Interviewer: What is the target, and where does the binder sit on it?

Designer: It is a DUF370 domain-containing protein from a Thermotogota bacterium. The site combines beta strands with neighbouring helices and loops, and the binder is a 94-residue minibinder. All structures and binding outcomes here are computed, and none is measured.

Interviewer: The target sequence is: MDNLIRLTSGCFLVSDRIKAIFDVGSGIVKPLKKAAQESNLVIDLSFGKKTKSVVLMDSGHVILLPIPKSRIMKKMQGGMENER

The starting binder is: NLKIDAKNEKDVKAALFSLLHFGIKHAGKRDPESKEAEEFGERIGKAIVSKMTLEEMKKVILNGEFSFVNMSEEARKLFDELYKEVAEALKASQ

This is the structural model for those sequences.
Amino acid sequence: MDNLIRLTSGCFLVSDRIKAIFDVGSGIVKPLKKAAQESNLVIDLSFGKKTKSVVLMDSGHVILLPIPKSRIMKKMQGGMENER
Amino acid sequence: NLKIDAKNEKDVKAALFSLLHFGIKHAGKRDPESKEAEEFGERIGKAIVSKMTLEEMKKVILNGEFSFVNMSEEARKLFDELYKEVAEALKASQ
Repeated sequence: MDNLIRLTSGCFLVSDRIKAIFDVGSGIVKPLKKAAQESNLVIDLSFGKKTKSVVLMDSGHVILLPIPKSRIMKKMQGGMENER
Repeated sequence: NLKIDAKNEKDVKAALFSLLHFGIKHAGKRDPESKEAEEFGERIGKAIVSKMTLEEMKKVILNGEFSFVNMSEEARKLFDELYKEVAEALKASQ
């Protein structure tokens, strides 16, 4: 059964479908985004805020998020920590 | 016995690719032994390393900028061992 985690207002991800989470400043982010853009697989969920993290999904989608990697990692560790 | 010349872009690229390919292949819910997982990990790993400078690649390795998740316990152990060997070899060469 897929587990939903709430990332931001109105935005949910299926947590067991996440492959990797990167801080936006990582050297991996630019080429990863470019590869996903070439296949039309970038989803920008920053909603006018500064992008802080980038998530690679099982589907190959690359998601841009305005919350830091550490917060996403924490939400994945436990359901009762989804309060934020 | 992993040997990496920190000044050789090809060596560092191969090391980083190995980490990315394994991590992308084994992370998440997809079957890591499928041809789809193998091909996806190869394609994305190559796309990433082909566009990184030597300094960027070394920084990713030395800082451990990997947050692969949803790996089996066995895959996690193997990844962590590979990462440790790569990081140690890179540090020894600098």

The first step changes binder Glu65 to Thr. What happens?

Designer: It is predicted to be damaging. Glu65 sits in a loop, lying against target Ser26 and hydrogen bonding to it. The shorter threonine loses that contact and only grazes target Phe22. The starting design remains the running best.

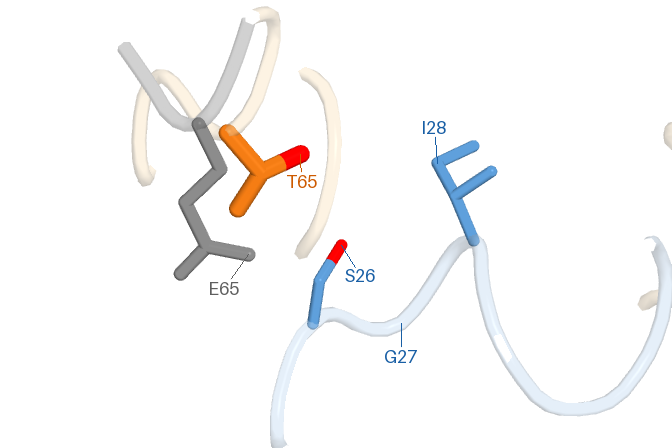
Binder Glu65 to Thr near target Ser26, Gly27 and Ile28, with the old side chain gray, the new one orange and target residues blue. Each close-up shows one of several predicted models, with close polar atoms joined by dashes; only those that persist from model to model count as bonds in the text.

Interviewer: What about Met52 to Ile, in another binder loop?

Designer: That is predicted to be tolerated, without a gain, so it is not kept. Either hydrophobic side chain rests against target Gly27.

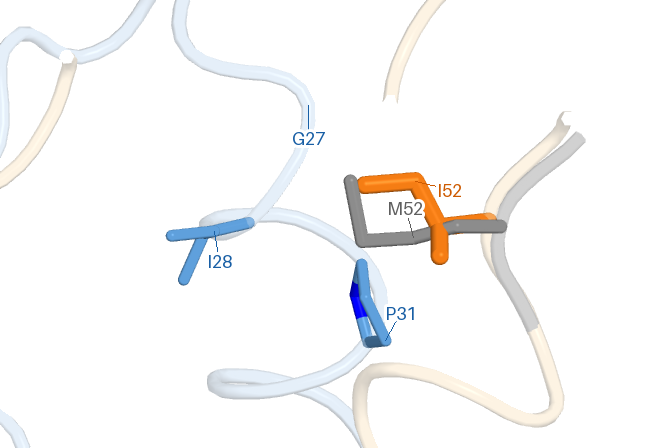
Binder Met52 to Ile, with target Gly27, Ile28 and Pro31.

Interviewer: And Arg30 to Lys, Phe66 to Leu and Ser67 to Asn together?

Designer: A predicted gain, and this becomes the running best. All three lie in loops. Lys30 keeps a backbone hydrogen bond to target Asp58, and Asn67 keeps the backbone pairing with target Ile21. Leu66 brushes target Phe22 and Ile28, where phenylalanine had no steady contact. Binder Leu20 also meets target Ile28, while binder Val60 leaves it. No single substitution can be given the credit.

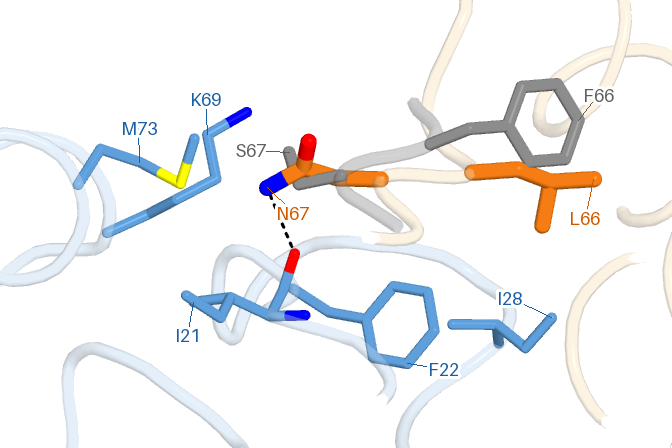
Binder Ser67 to Asn and Phe66 to Leu, with target Ile21, Phe22, Ile28 and Lys69.

Interviewer: How do Asn8 to Asp, Lys46 to Glu and Glu65 to Asp fare?

Designer: The result is expected to be a weaker binder and is dropped. Binder positions 8 and 46 have no steady target contact before or after. Asp65 still touches target Ser26, but lacks glutamate's hydrogen bonds to that residue and to the backbone of target Gly27.

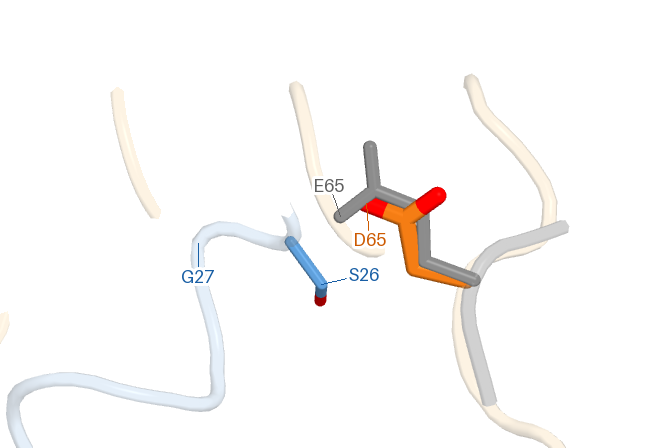
Binder Glu65 to Asp, with target Ser26 and Gly27.

Interviewer: And Glu65 to Asp alone?

Designer: Also a predicted loss, so Glu65 stays. This time aspartate does hydrogen bond to target Ser26, but still misses target Gly27. The charge is unchanged and the side chain is one carbon shorter, which suggests that reach matters.

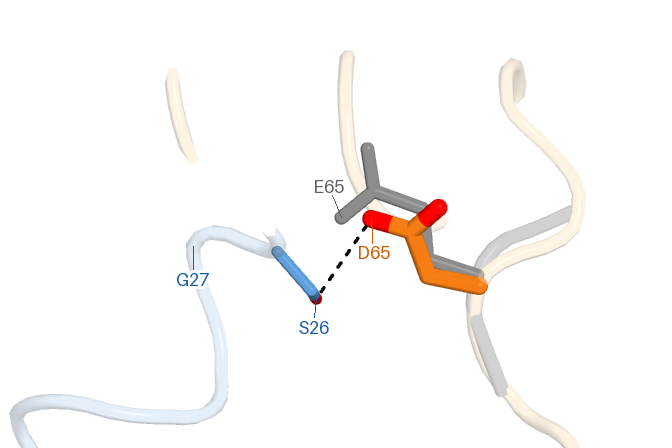
Binder Glu65 to Asp beside target Ser26 and Gly27.

Interviewer: What does Lys29 to Glu do?

Designer: It is predicted to be damaging. This loop lysine forms salt bridges with target Asp2 and Asp16, and its backbone bonds to target Asp16 and Asp58. Glutamate trades all that for a salt bridge with target Lys19, and binder Lys30 loses target Asp58 too. The acidic patch probably repels the new charge, and Lys29 is retained.

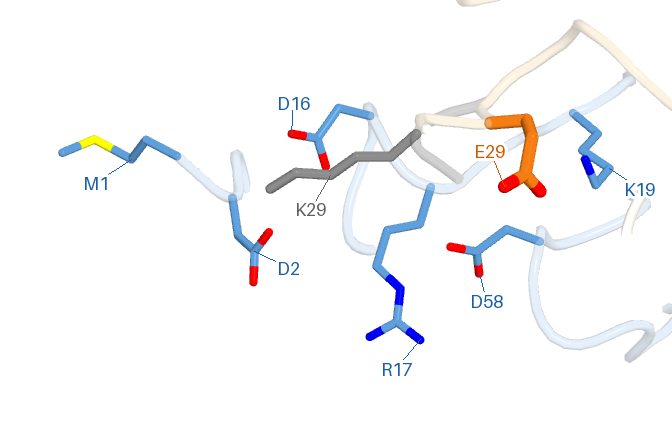
Binder Lys29 to Glu, with target Asp2, Asp16, Arg17, Lys19 and Asp58.

Interviewer: What comes of Leu20 to Met, Glu65 to Lys and Leu66 to Val?

Designer: A large predicted loss, so none is kept. Met20 still lies against target Ile28, and Val66 makes the same light contacts as leucine. Lys65 abandons target Ser26 and Gly27 and grazes target Lys69, a like charge. That reversal is a plausible cause, though it is not isolated.

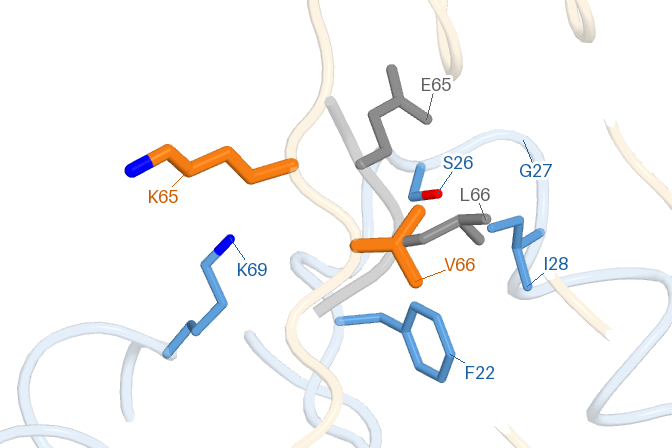
Binder Glu65 to Lys and Leu66 to Val, with target Phe22, Ser26, Ile28 and Lys69.

Interviewer: And Lys91 to Arg, in the binder's fourth helix?

Designer: Predicted binding is about the same, and the running best stands. Neither residue makes steady contact with the target.

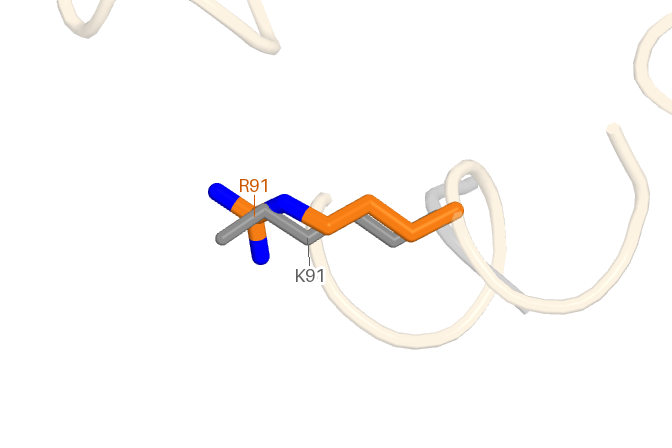
Binder Lys91 to Arg, with no target residue close enough to draw.

Interviewer: How about Val69 to Trp?

Designer: That is expected to be a much weaker binder, so valine stays. This loop residue nestles among target Ile18, Lys19, Met73 and Met76. Tryptophan keeps the backbone pairing with target Lys19 and touches both methionines, but its packing moves from target Ile18 and Lys19 to Ile21. The ring seems too bulky to sit as valine does.

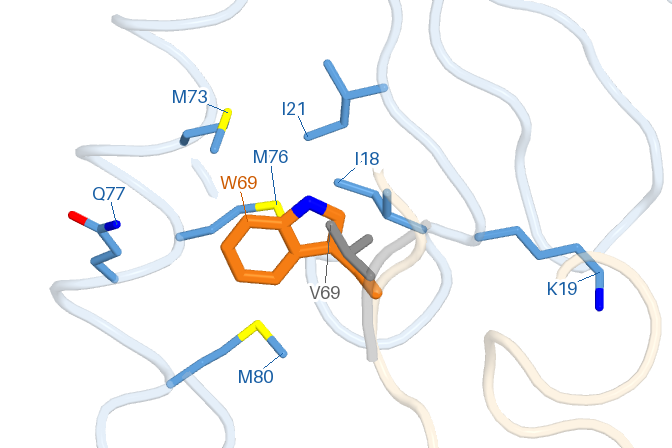
Binder Val69 to Trp, with target Ile18, Lys19, Ile21, Met73 and Met76.

Interviewer: What about Lys25 to Arg, in the first helix?

Designer: It is predicted to be tolerated, but is not carried forward. Both side chains are positive, and both only skim target Lys19.

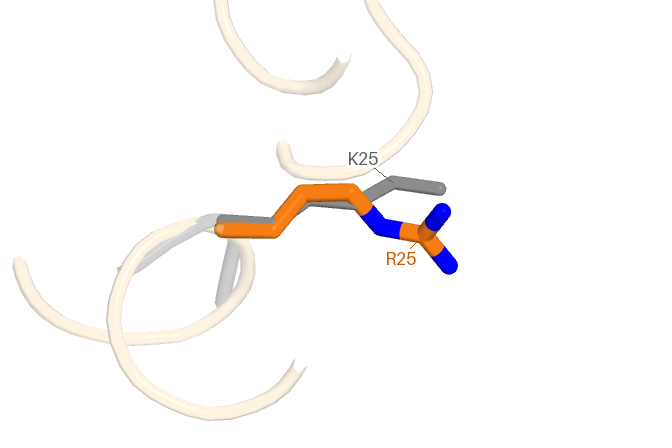
Binder Lys25 to Arg, with no target residue close enough to draw.

Interviewer: The next step combines Ile24 to Thr, Ala27 to Leu and Met52 to Leu. What follows?

Designer: A large predicted loss, and the set is dropped. Thr24 keeps its backbone bond to target Lys19, and Leu52 still touches target Pro31. Leu27 gives up alanine's packing and backbone bond with target Lys19 and meets target Asp58 instead, while binder Lys29 loses its backbone pairing with target Asp16. Extra bulk at position 27 may displace this loop, though the other substitutions could contribute.

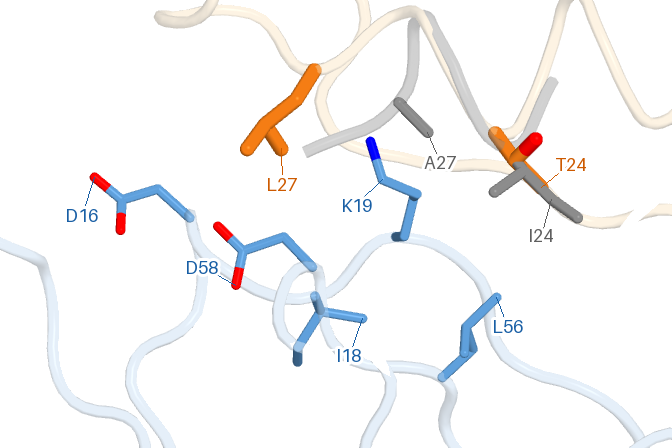
Binder Ala27 to Leu and Ile24 to Thr, with target Asp16, Lys19, Leu56 and Asp58.

Interviewer: And Ile48 to Phe, Glu65 to Leu and Asn67 to Ser?

Designer: Together they are predicted to be severely damaging and are discarded. The binder cannot be placed reliably, so its new contacts are unknown. In the running best, Ile48 on the second helix meets target Ile28, Pro31 and Leu32, and Glu65 makes hydrogen bonds that a leucine side chain cannot. Ser67 simply restores the starting residue.

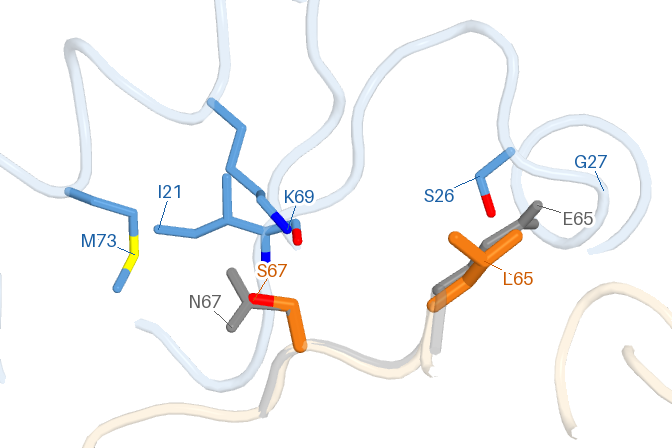
Binder Asn67 to Ser and Glu65 to Leu, with target Ile21, Ser26, Gly27 and Lys69.

Interviewer: What does Gly41 to Ala do, in the second helix?

Designer: It is predicted to be advantageous and joins the running best. Neither residue has a steady target contact, so direct contacts do not explain it. Alanine favors a helix more than glycine does and may steady the fold. Elsewhere, binder Val60 and Leu66 settle against target Ile28, binder Ile48 and Met52 leave target Pro31, and binder Glu65 loses its bond to target Gly27, which therefore seems dispensable.

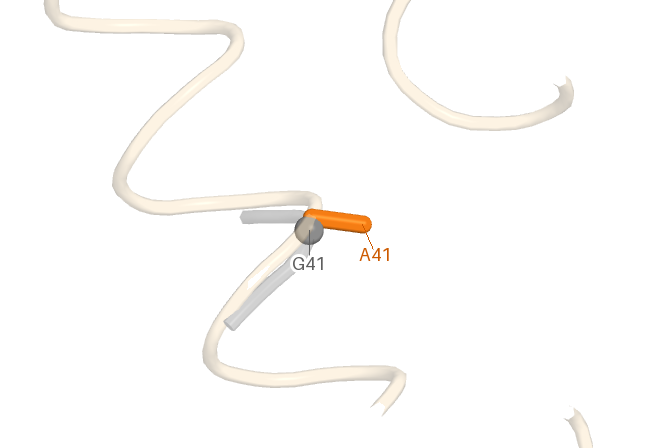
Binder Gly41 to Ala, with no target residue close enough to draw.

Interviewer: And Glu73 to Pro, in the fourth helix?

Designer: It is predicted to be neutral and is not adopted. Neither residue engages the target. Proline often disrupts helices, but may be accommodated this near the start of one.

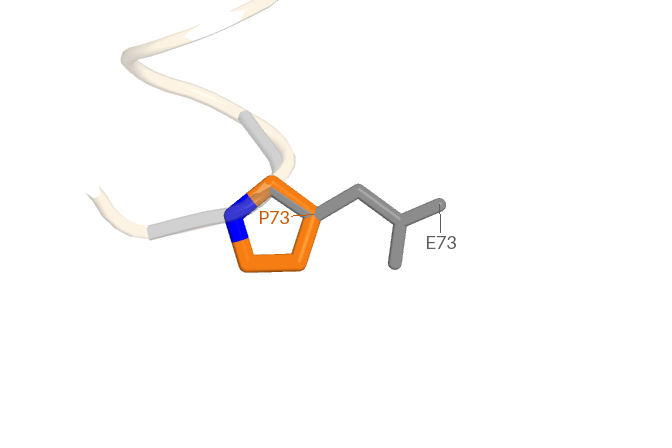
Binder Glu73 to Pro, with no target residue close enough to draw.

Interviewer: How does Lys30 to Gln fare?

Designer: Little change is predicted, so Lys30 stays. Glutamine keeps the backbone bond to target Asp58, loses the other contacts there and adds a hydrogen bond to target Lys19. A positive charge appears optional here.

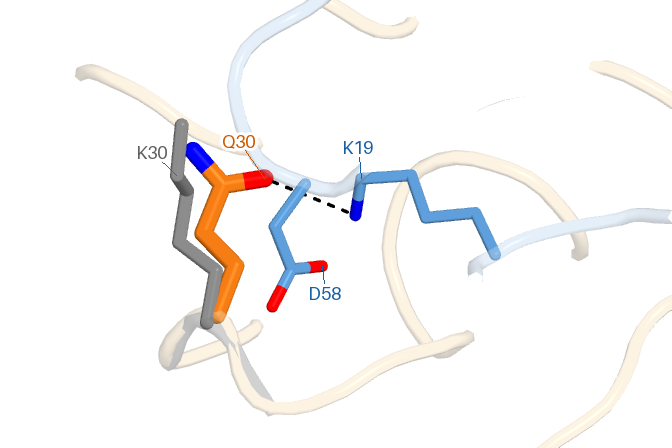
Binder Lys30 to Gln, with target Lys19 and Asp58.

Interviewer: What about Ile48 to Phe, Leu66 to Arg and Phe68 to Leu?

Designer: That design is expected to be a far weaker binder and is set aside. Phe48 keeps target Ile28 and Leu32 and adds Phe22. Arg66 exchanges packing against target Ile28 for a backbone bond to target Lys69, and Leu68 only brushes target Ala20, where phenylalanine rested. Poorer hydrophobic fit may be responsible, but the effects cannot be separated.

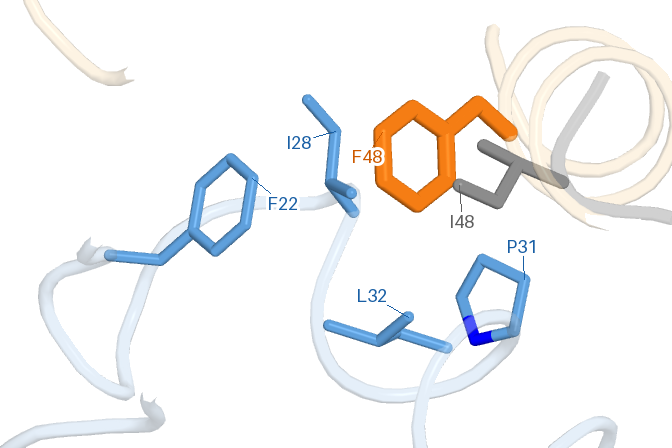
Binder Ile48 to Phe, with target Phe22, Ile28, Pro31 and Leu32.

Interviewer: And Ile48 to Phe with Asn67 to Asp and Lys91 to Arg?

Designer: A large predicted loss, leaving the running best unchanged. Phe48 still meets target Ile28 and Leu32, and Asp67 keeps its backbone pairing while gaining a salt bridge with target Lys69, so these contacts do not explain it. However, binder Met52 loses target Gly27, and binder Leu66 loses target Ile28. Arg91 alone is predicted to be tolerated, which points toward the other two substitutions.

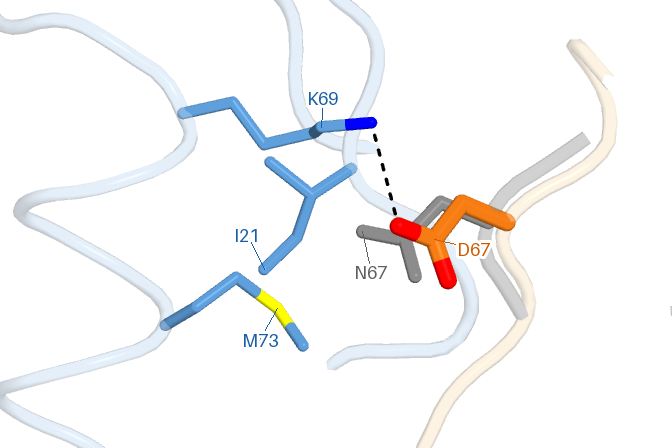
Binder Asn67 to Asp, with target Ile21, Lys69 and Met73.

Interviewer: What happens with Ile24 to Trp, Gly28 to Tyr and Met52 to Thr?

Designer: They are predicted to be highly damaging and are not kept. No dependable bound arrangement emerges. Beforehand, Ile24 touches target Leu56, Gly28 lies close to target Asp16, Lys19 and Asp58, and Met52 covers target Gly27 and Ile28. Large rings might crowd the first helix and its adjoining loop, but that is inference.

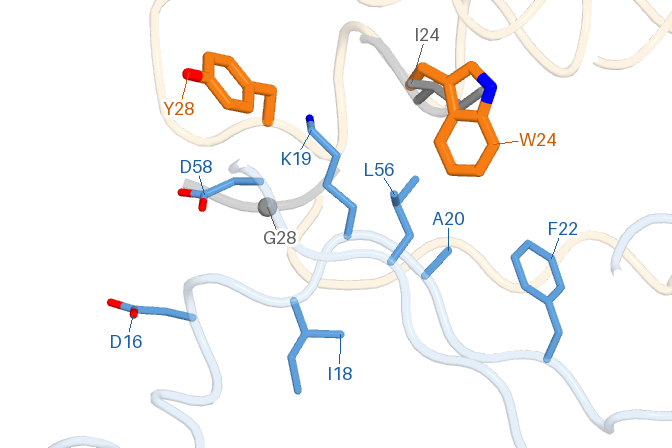
Binder Ile24 to Trp and Gly28 to Tyr, with target Asp16, Lys19, Leu56 and Asp58.

Interviewer: And Val60 to Leu, Val69 to Asp and Asn70 to Thr?

Designer: This step brings a large predicted loss and is dropped. The binder shifts on the target. Leu60, in the third helix, keeps target Ile28 and adds Gly27. Asp69 forms a salt bridge with target Lys69 but loses the backbone pairing with target Lys19, and Thr70 lacks asparagine's bonds to the backbone of target Ser15 and Ile18. A charge in valine's hydrophobic niche plausibly contributes.

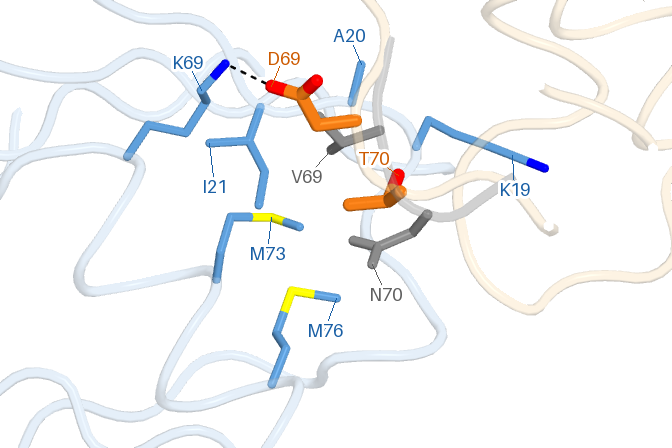
Binder Val69 to Asp and Asn70 to Thr, the old binder laid onto the new pose, with target Lys19, Ile21, Lys69 and Met73.

Interviewer: Which design is best overall?

Designer: The one carrying Arg30 to Lys, Gly41 to Ala, Phe66 to Leu and Ser67 to Asn. It is expected to be a much stronger binder than the start, and its interface is confidently predicted.

Its sequence is: NLKIDAKNEKDVKAALFSLLHFGIKHAGKKDPESKEAEEFAERIGKAIVSKMTLEEMKKVILNGELNFVNMSEEARKLFDELYKEVAEALKASQ

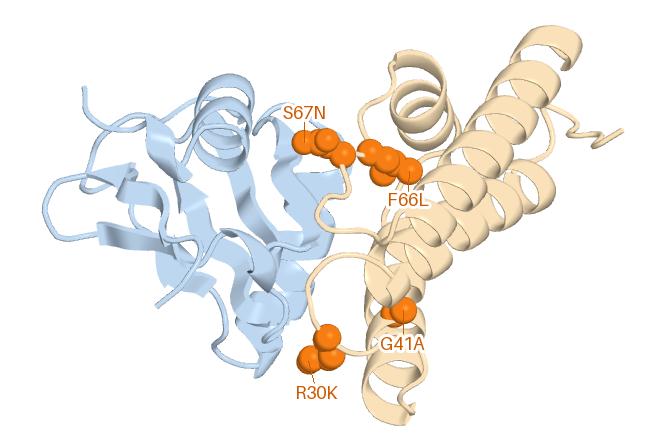
The whole final complex, target pale blue and binder pale orange, with side chains that differ from the start as orange spheres.

Interviewer: So what does this target want from a binder?

Designer: The predictions favor backbone pairing with the target strand at Lys19 and Ile21, supplied by binder Val69 and Asn67. Position 69 suits a compact hydrophobic side chain, flanked by Phe68 for packing and Asn70 for hydrogen bonds. Binder Leu20, Ile48, Met52, Val60 and Leu66 form a hydrophobic cluster around target Ile28, while binder Phe40 covers target Leu56, with helix-favoring Ala41 beside it. Among polar contacts, the predictions favor a positive Lys29 facing target Asp16 and a full-length Glu65 reaching target Ser26.

They argue against shortening binder position 65, reversing the charge at 29 or putting a large ring at 69. Less certainly, because these substitutions come only in combinations, they also disfavor extra bulk at 24, 27, 28 and 48, and charges at 66, 67 and 69, even where a new salt bridge forms.